The target is a glyoxalase-like domain-containing protein from Actinomycetes: MGVEVQVTFDCADPGALVEFWAYAVGGTVQPPPDGFASWAEALTAWGVPISEHNSRSAVIDPGGVTPRLFFQRVPEPKTAKNRVHLDLRAAPGLTGASRTGSAWAT

The starting antibody Fv, numbered sequentially along each chain, is: VH: EVQLVQSGAEVKKPGSSVKVSCKASGYTFTDHYIHWVRQAPGQGLEWIGYIEPASGQTKYAQKFQGRVTLTSDKSTSTAYMELSSLRSEDTAVYYCARRKRGRLGFAVWGQGTTVTVSS VL: DIQMTQSPSSLSASVGDRVTITCRASEHVIPIVSWYQQKPGKVPKLLIYNNDKLQEGVPSRFSGSGSGTDFTLTISSLQPEDVATYYCQHFYDELWTFGQGTRLEIK

Modelled complex:
Amino acid sequence: MGVEVQVTFDCADPGALVEFWAYAVGGTVQPPPDGFASWAEALTAWGVPISEHNSRSAVIDPGGVTPRLFFQRVPEPKTAKNRVHLDLRAAPGLTGASRTGSAWAT
Amino acid sequence: EVQLVQSGAEVKKPGSSVKVSCKASGYTFTDHYIHWVRQAPGQGLEWIGYIEPASGQTKYAQKFQGRVTLTSDKSTSTAYMELSSLRSEDTAVYYCARRKRGRLGFAVWGQGTTVTVSS
Amino acid sequence: DIQMTQSPSSLSASVGDRVTITCRASEHVIPIVSWYQQKPGKVPKLLIYNNDKLQEGVPSRFSGSGSGTDFTLTISSLQPEDVATYYCQHFYDELWTFGQGTRLEIK
């Protein structure tokens, strides 16, 4: 029996990278929990300082094809290329598959 | 109404530095990003970098790494771009632009600041 | 390093024509592209963000699309006020890069 996988990206700007990957995999940016109109509202209610509001973000795939992609801000700049790649493959025969190519984790 | 108002034109000598200001109004300054873009006379747009005022996070295009410093002052809702070791090739109009959180495009632009570098 | 090459560099068309401008990434990557219009002496204006999302207040004759490394801005029926230089911009690997621009004129 397999376990669920989450892919985590260390990055400088989770809020920008999450938009890139939501588009790339056909997923959605994870919405705030029920009862909040925005992440800013939720994070403020939880006492998270404004400087940390863009520290984390995630892509979800309600269709269950892509695992959750999680993005966290780290202070370290990228100094080498990644040793793990995410290769995106268009599904055969689907009209939405006109987008092709490989994307790399940052 | 969202506005970005930039400081006035500058004339500089080679080897000096320039600091351009960008005052934001009409929105919560710490909610979004300020990008800097330049345009040399008759040329295209060139991305310089951004700052996220809430965290102080910056990112610079490789071409400008080591010569540019982006800062902001939350109390005055003002972003700053300082470019050092100026050369004649740095003659351009410098823009600040706001990128709304959750979007990958720059919808609001300052009026531009002309920086002329000449001996 | 990803480069975005716009084509054509200049273009002349008649009012009512369908106009397309292409921006191509230099590598097999999937960037996110935005499109800007700049009229002479004016600041750039965002038209399209996130590849195909129309910015508020932008006429619906403007649309964006992408396939593989090719990204396209389309003006479905050219109007006299659309005379401008158009720039694509891509986001990839946390970096932002503008294309070199396409000058659009009316015949």
């Amino acid at each position: 029996m397999g376990v669920e996988v989450q892919v985590t990206f260390d990055c400088a700007d989770p809020g920008a990278l999450v938009e890139f990957w939501a588009y790339a995999v056909g997923g959605t940016v994870q919405p705030p929990p029920d009862g909040f109109a925005s992440w800013a509202e939720a994070l403020t209610a939880w006492g998270v300082p404004i400087s940390e509001h863009n520290s984390r973000s995630a892509v979800i795939d309600p269709g269950g094809v892509t695992p959750r992609l999680f993005f966290q801000r780290v202070p370290e700049p990228k100094t080498a290329k990644n040793r793990v790649h995410l290769d995106l493959r268009a599904a055969p025969g689907l009209t939405g598959a006109s987008r092709t190519g490989s994307a790399w984790a940052t | 109404e969202v506005q970005l108002v930039q400081s006035g034109a500058e004339v500089k000598k080679p080897g000096s530095s320039v600091k351009v200001s960008c005052k934001a109004s009409g929105y919560t300054f710490t909610d979004h990003y300020i990008h800097w873009v330049r345009q040399a006379p008759g040329q295209g747009l060139e991305w310089i970098g951004y700052i996220e005022p809430a965290s102080g996070q910056t990112k610079y295009a490789q071409k400008f790494q080591g010569r540019v410093t982006l800062t902001s002052d939350k109390s005055t809702s003002t972003a700053y771009m300082e470019l050092s070791s100026l050369r004649s090739e740095d003659t351009a109009v410098y823009y600040c632009a706001r990128r709304k959180r959750g979007r990958l495009g720059f919808a609001v632009w300052g009026q531009g600041t002309t920086v002329t570098v000449s001996s | 390093d990803i480069q975005m090459t716009q084509s054509p560099s200049s273009l002349s068309a008649s009012v009512g024509d369908r106009v397309t401008i292409t921006c191509r990434a230099s590598e097999h990557v999937i960037p996110i592209v935005s499109w800007y219009q700049q009229k002479p002496g004016k600041v750039p204006k965002l038209l399209i963000y996130n590849n195909d999302k129309l910015q508020e207040g932008v006429p619906s004759r403007f649309s964006g699309s992408g396939s593989g490394t090719d990204f396209t801005l389309t003006i479905s029926s050219l109007q006299p006020e659309d005379v401008a230089t158009y720039y694509c911009q891509h986001f990839y690997d946390e970096l932002w890069t503008f294309g070199q621009g396409t000058r659009l004129e009316i015949k």

All structures and binding effects described here come from computation, not measurement.

For light Ile32Phe with light Tyr92Leu, predicted affinity is sharply down. Ile32, in CDR-L1, lies against target Phe20 and Tyr23 on a helix, and Tyr92, in CDR-L3, also meets Phe20. The mutant cannot be placed reliably on the target. Enlarging one side chain while shrinking the other may spoil a close hydrophobic fit. The starting design remains the current lead.

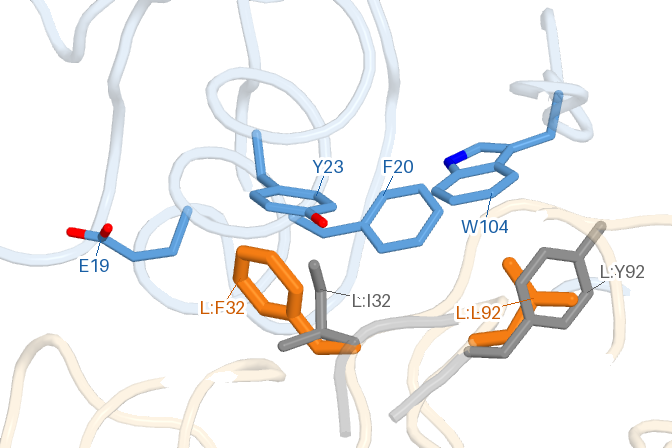
Light Ile32Phe and Tyr92Leu, with old side chains gray, new ones orange, and target Glu19, Phe20, Tyr23 and Trp104 blue. In every panel, a dashed line is a polar contact in that particular model; the text counts only contacts that most of the models share.

Our model estimates that light Phe91Gln greatly diminishes binding. The CDR-L3 phenylalanine covers target Ala16, Leu17 and Phe20, and no dependable complex emerges with glutamine. A flexible polar amide is presumably a poor replacement for an aromatic ring on this nonpolar face of the helix. The substitution is dropped.

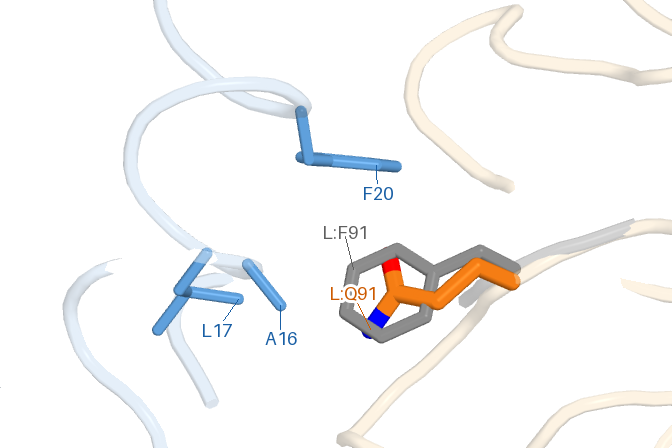
Light Phe91Gln, overlaid on the earlier pose, with target Ala16, Leu17 and Phe20.

Heavy Ala54Phe with light Ile30Met is expected to leave the antibody binding much less tightly. Ala54, in CDR-H2, rests on target Ile50, and Ile30, in CDR-L1, on target Arg99. The mutant's binding mode is uncertain. Both positions stay hydrophobic, which suggests a problem of size or shape, and neither substitution is kept.

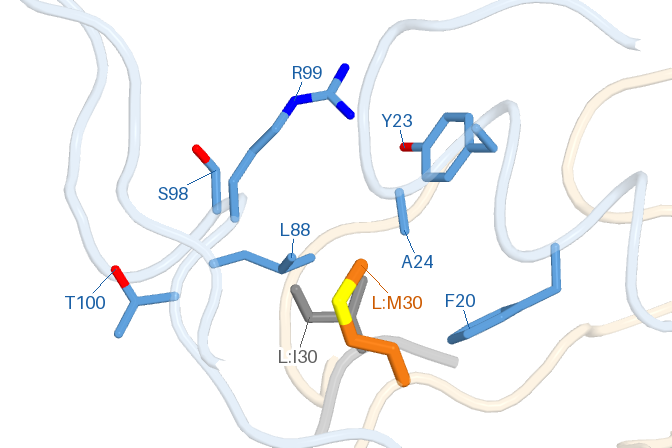
Light Ile30Met, with target residues including Phe20, Tyr23, Ala24, Leu88 and Arg99.

With heavy Gly102Lys and light Glu94Gly, computed affinity falls steeply, and the current lead stands. Gly102, in CDR-H3, only grazes target Glu19, whereas Glu94, in CDR-L3, sits against target Cys11 and Ala12 and hydrogen-bonds to the backbone of Ala12 and Asp13. The mutant gives no trustworthy structure. Losing this anchor is a plausible cause, though the lysine may contribute.

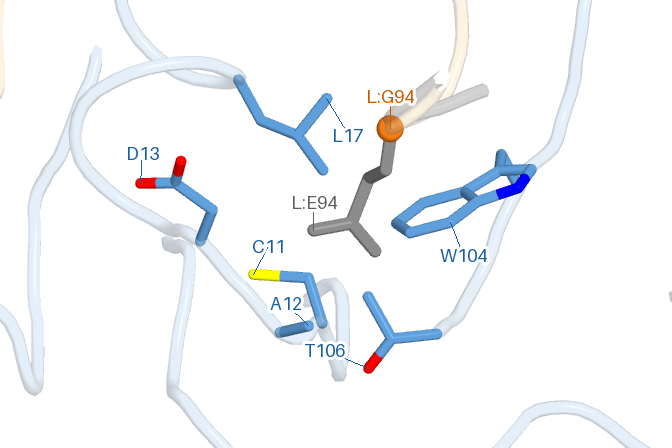
Light Glu94Gly, with target residues including Cys11, Ala12, Asp13 and Leu17.

Our model estimates that heavy Thr30Asn leaves binding essentially unchanged. The CDR-H1 threonine scarcely reaches target Ile50, while asparagine settles against it, and light Glu94 gains contact with target Leu17. These additions apparently count for little, and the substitution is not carried forward.

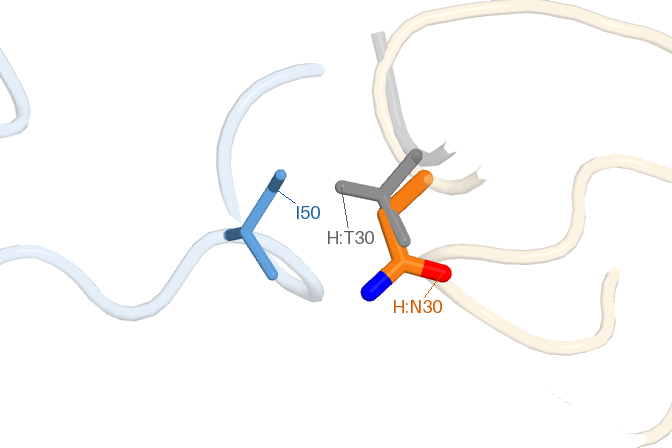
Heavy Thr30Asn beside target Ile50.

Heavy Gln57Glu with light Asp93Tyr is predicted to leave the target far less tightly bound. Gln57, in CDR-H2, brushes target Ala12 and Arg73, and Asp93, in CDR-L3, forms a salt bridge with target Lys78. The new contacts cannot be assigned, but tyrosine lacks the charge for that bridge, which may explain part of the loss. The pair is set aside.

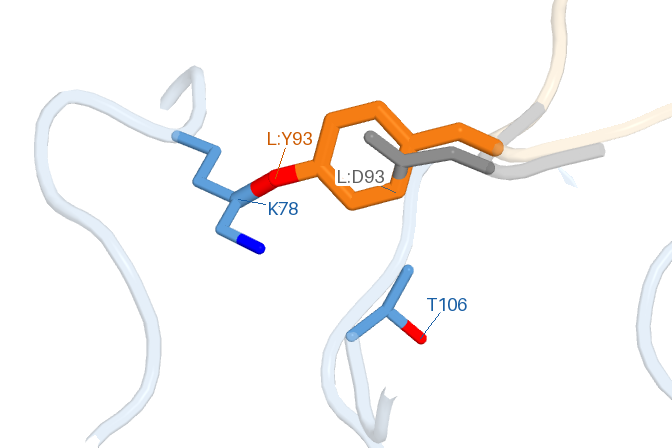
Light Asp93Tyr, with target Lys78 and Thr106.

For heavy Ala54Leu with heavy Leu104Met, modelled affinity is down by a wide margin. Ala54 adjoins target Ile50, and Leu104, in CDR-H3, leans on target Ala16 and Glu19. The mutant has no well-defined placement. Crowding at position 54 or a looser fit of the flexible methionine could be responsible, and neither is retained.

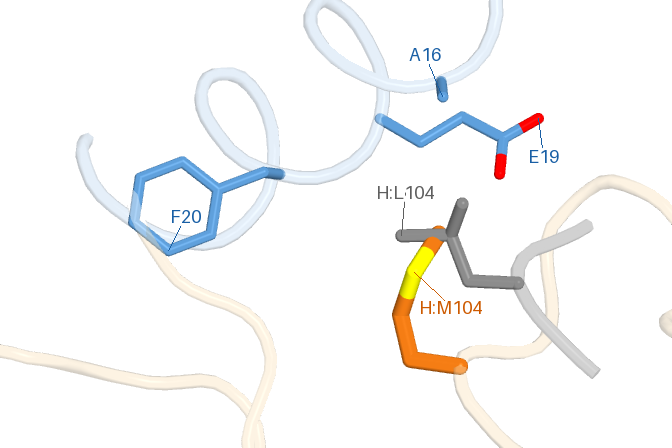
Heavy Leu104Met, with target Ala16, Glu19 and Phe20.

Our model estimates that heavy Ala54His alone diminishes binding, so alanine stays. Its contact with target Ile50 gives way to an uncertain complex. Together with the paired phenylalanine and leucine substitutions, this suggests that the site has little room for a large side chain, whether polar or nonpolar.

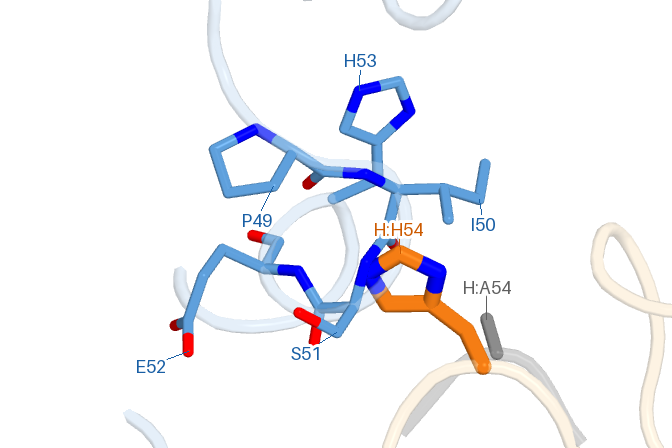
Heavy Ala54His, overlaid on the earlier pose, with target Pro49 through His53.

Light Pro31Val is expected to leave the antibody binding more tightly. Proline and valine alike only skim target Phe20, so direct contact does not explain the gain. Elsewhere, light Ile30 now meets target Phe20, light Tyr92 meets target Trp104, and heavy Gln57 meets target Ala12. Removing proline's backbone constraint may let CDR-L1 and its neighbours settle closer. This mutant becomes the current lead.

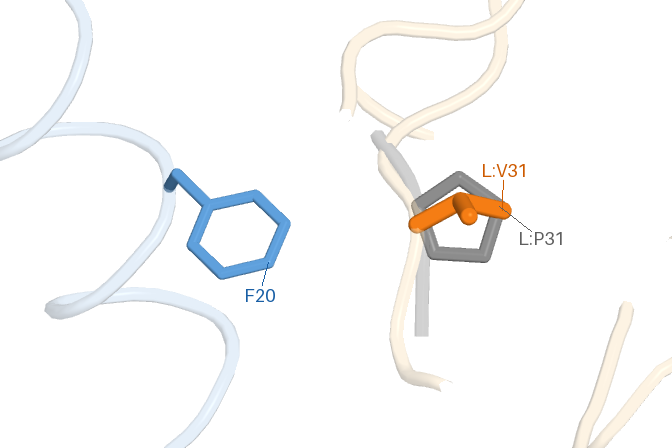
Light Pro31Val beside target Phe20.

With heavy Gln57Tyr and light Asp93Gly, predicted affinity is down. Tyrosine lies against target Ala12 and Arg73 as glutamine does, but glycine gives up the salt bridge to target Lys78 and merely grazes target Thr106. New hydrogen bonds elsewhere, to target Asp13, Arg73 and Thr106, apparently do not compensate. The current lead is unchanged.

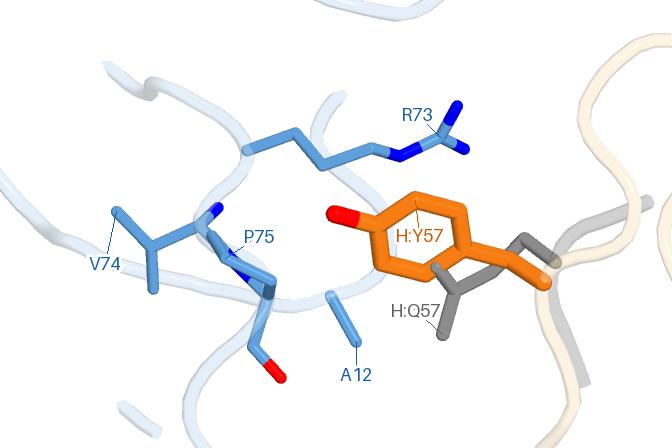
Heavy Gln57Tyr, with target Ala12, Arg73, Val74 and Pro75.

Our model estimates that heavy Tyr33Asn with light Val29Gln boosts binding. In CDR-H1, the smaller asparagine keeps tyrosine's hydrogen bond to target Asp13, but not its packing there or its bond to target Asn54. In CDR-L1, valine's contact with target Ser102 is exchanged for glutamine's packing and hydrogen bond with target Trp104. Heavy Arg99 meanwhile loses its salt bridge to target Asp13. Glutamine's longer polar reach may help, but the two effects cannot be separated. Both substitutions enter the current lead.

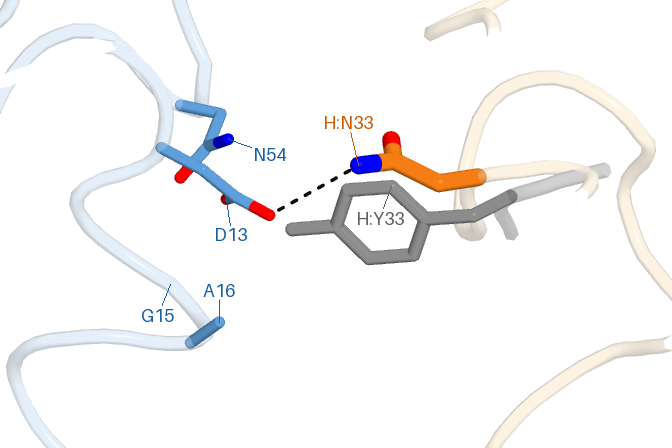
Heavy Tyr33Asn, with target Asp13, Gly15, Ala16 and Asn54.

Heavy Arg103Gly with light Asp93Gly is predicted to leave the antibody holding the target much less tightly. Position 103, in CDR-H3, loses its backbone hydrogen bond to target Glu19, and position 93 loses both the bridge to target Lys78 and contact with target Thr106. The antibody shifts, and heavy Asn33 no longer bonds to target Asp13. The glycines may also loosen their loops. Neither is kept.

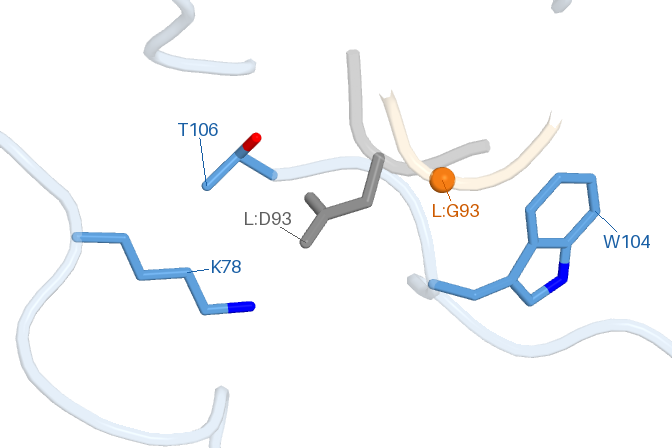
Light Asp93Gly, with target Lys78, Trp104 and Thr106.

For heavy Tyr50Phe with light Leu95Ala, computed affinity is up. Tyr50, in CDR-H2, hardly reaches target Ala12 and Asp13, whereas phenylalanine rests on both. Position 95, in CDR-L3, has no persistent target contact before or after. Heavy Gln57 and Lys59 also close onto target Ala12, and Gln57 trades hydrogen bonds with target Ala12 and Arg73 for one to the backbone of target Val74. Losing the hydroxyl may let the ring sit closer, though alanine could act indirectly. Both substitutions are carried forward.

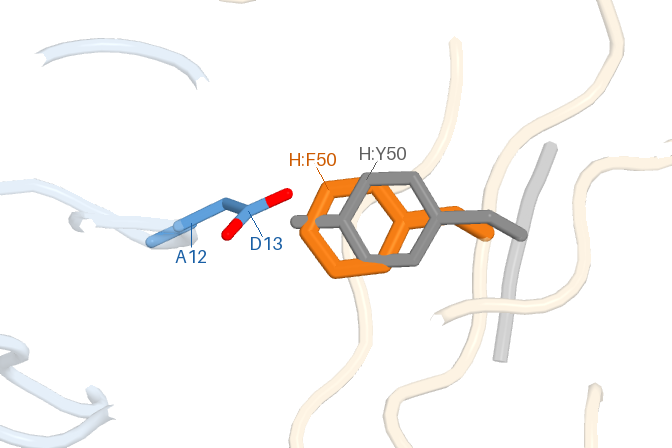
Heavy Tyr50Phe, with target Ala12 and Asp13.

Our model estimates that heavy Gln57Tyr with light Ile32Met weakens binding. Both positions keep their target partners: Ala12, Arg73 and Val74 for the former, Phe20 and Tyr23 for the latter. However, heavy Phe50 loses target Ala12, heavy Arg99 moves its salt bridge from target Glu19 to Asp13, and heavy Gly102 loses its backbone bond to Glu19. The cost therefore seems indirect, and the current lead stands.

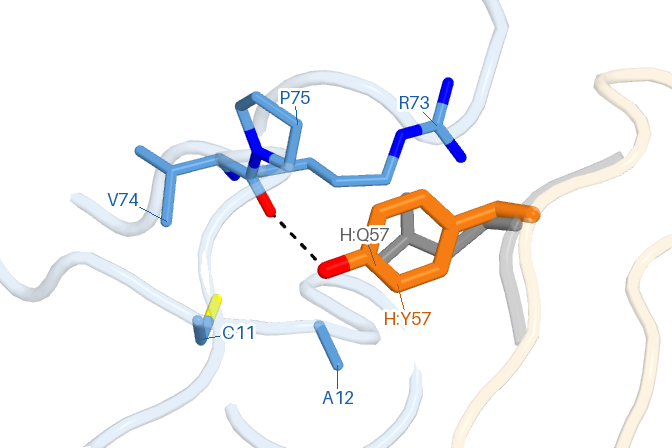
Heavy Gln57Tyr, with target Cys11, Ala12, Arg73, Val74 and Pro75.

Heavy Gly102Val with light Asn50Gly is expected to leave the target less tightly bound. Light position 50, in CDR-L2, makes no lasting contact in either form. Valine only brushes target Glu19, which loses its backbone hydrogen bonds from heavy positions 102 and 103 and its salt bridge with heavy Arg99. A branched residue may disfavor a CDR-H3 shape that glycine allows. The mutant is discarded.

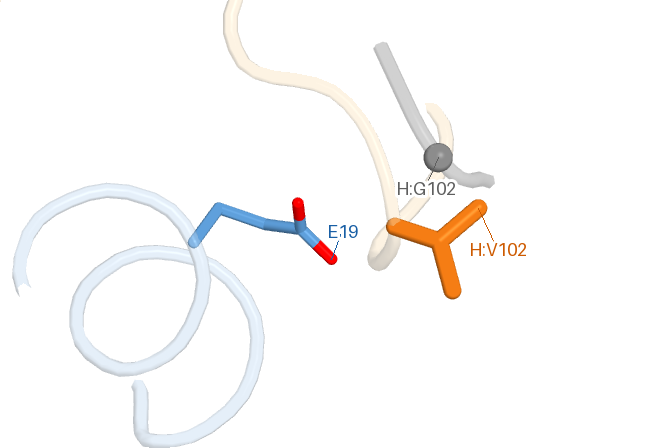
Heavy Gly102Val beside target Glu19, with the earlier antibody overlaid on the new pose.

With heavy Ser55His and heavy Arg99Asn, modelled affinity drops sharply. In CDR-H2, histidine replaces serine's contact with target Ser51 by hydrogen bonds to target Glu52 and Arg73. In CDR-H3, arginine bonds to the backbone of target Gly15, lies on Ala16 and pairs with Glu19, while the short, neutral asparagine keeps none of these. Heavy Glu52 also loses its bond to target Asn54. The losses plausibly outweigh the gains, and the pair is dropped.

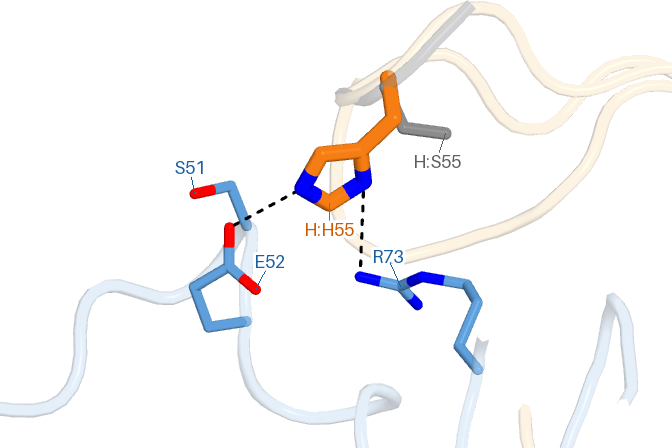
Heavy Ser55His, with target Ser51, Glu52 and Arg73 and the earlier antibody overlaid on the new pose.

Our model estimates that heavy Glu52Lys with light Glu94Met severely reduces binding. Glu52, in CDR-H2, sits near the like charge of target Asp13, but hydrogen-bonds to target Asn54 and forms a salt bridge with target Arg73. Glu94 holds the backbone of target Ala12 and Asp13. No reliable complex is obtained for the mutant. Lysine may repel Arg73, and methionine is unlikely to replace the backbone bonds, so the loss has two possible sources. Both glutamates stay.

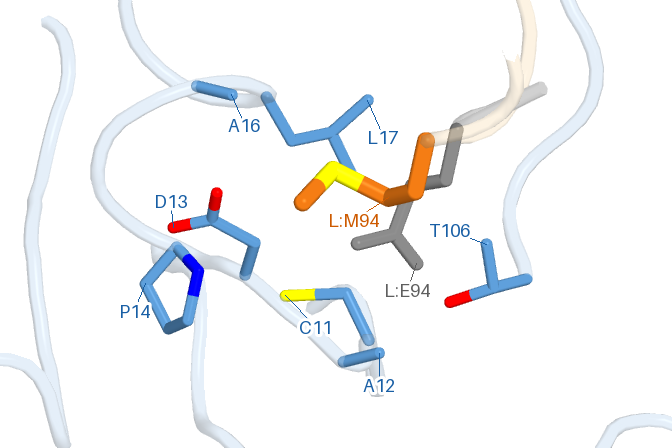
Light Glu94Met, overlaid on the earlier pose, with target residues including Cys11, Ala12, Asp13 and Leu17.

Light Gln29Val with light Val31Pro, which restores the starting CDR-L1, is predicted to leave the antibody binding about as tightly. Position 29 loses its packing on target Trp104 and just reaches target Ser102, while position 31 loses its faint contact with target Phe20. Valine's earlier benefit at position 31 may depend on the surrounding sequence, or the two reversions may offset each other. The current lead is retained.

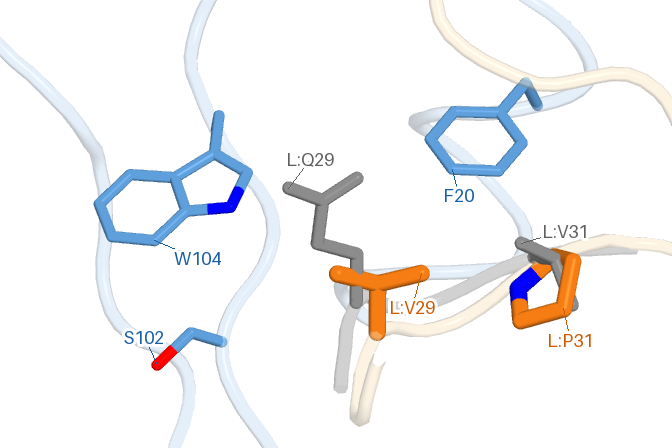
Light Gln29Val and Val31Pro, with target Phe20, Ser102 and Trp104.

The best design overall carries heavy Tyr33Asn and Tyr50Phe and light Val29Gln, Pro31Val and Leu95Ala. Its interface is modelled with confidence, and it is predicted to bind far better than the starting antibody.

Its sequence is: VH: EVQLVQSGAEVKKPGSSVKVSCKASGYTFTDHNIHWVRQAPGQGLEWIGFIEPASGQTKYAQKFQGRVTLTSDKSTSTAYMELSSLRSEDTAVYYCARRKRGRLGFAVWGQGTTVTVSS VL: DIQMTQSPSSLSASVGDRVTITCRASEHQIVIVSWYQQKPGKVPKLLIYNNDKLQEGVPSRFSGSGSGTDFTLTISSLQPEDVATYYCQHFYDEAWTFGQGTRLEIK

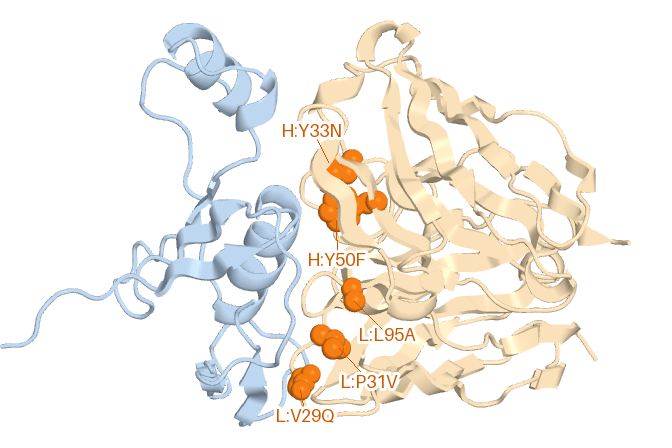
The whole final complex, with the target pale blue, the antibody pale orange and side chains that differ from the start as orange spheres.

Against this target, the predictions favor close hydrophobic cover of the helix bearing Ala16, Leu17, Phe20 and Tyr23. Light Phe91 has the clearest support as an aromatic anchor, accompanied by the ring of light Tyr92 and the branched side chains of light Ile32 and heavy Leu104. At the target's Ala12 and Asp13 loop, they favor a nonpolar ring at heavy position 50 and hydrogen-bonding partners at heavy Asn33 and light Glu94, with heavy Gln57 alongside.

Around these patches they favor complementary charges: heavy Arg99 for target Glu19, heavy Glu52 for target Arg73, and light Asp93 for target Lys78. They also favor a CDR-H3 that presents the backbone of heavy Gly102 and Arg103 to Glu19. Light positions 29 and 31 appear more tolerant in the final background.

The predictions disfavor bulk at heavy position 54, a polar replacement for light Phe91, loss of the charged partners, and glycine at light position 93 or 94. Because most substitutions come in pairs, only the first two of these cautions rest on single substitutions, and the others are inferred from paired mutants and their contacts.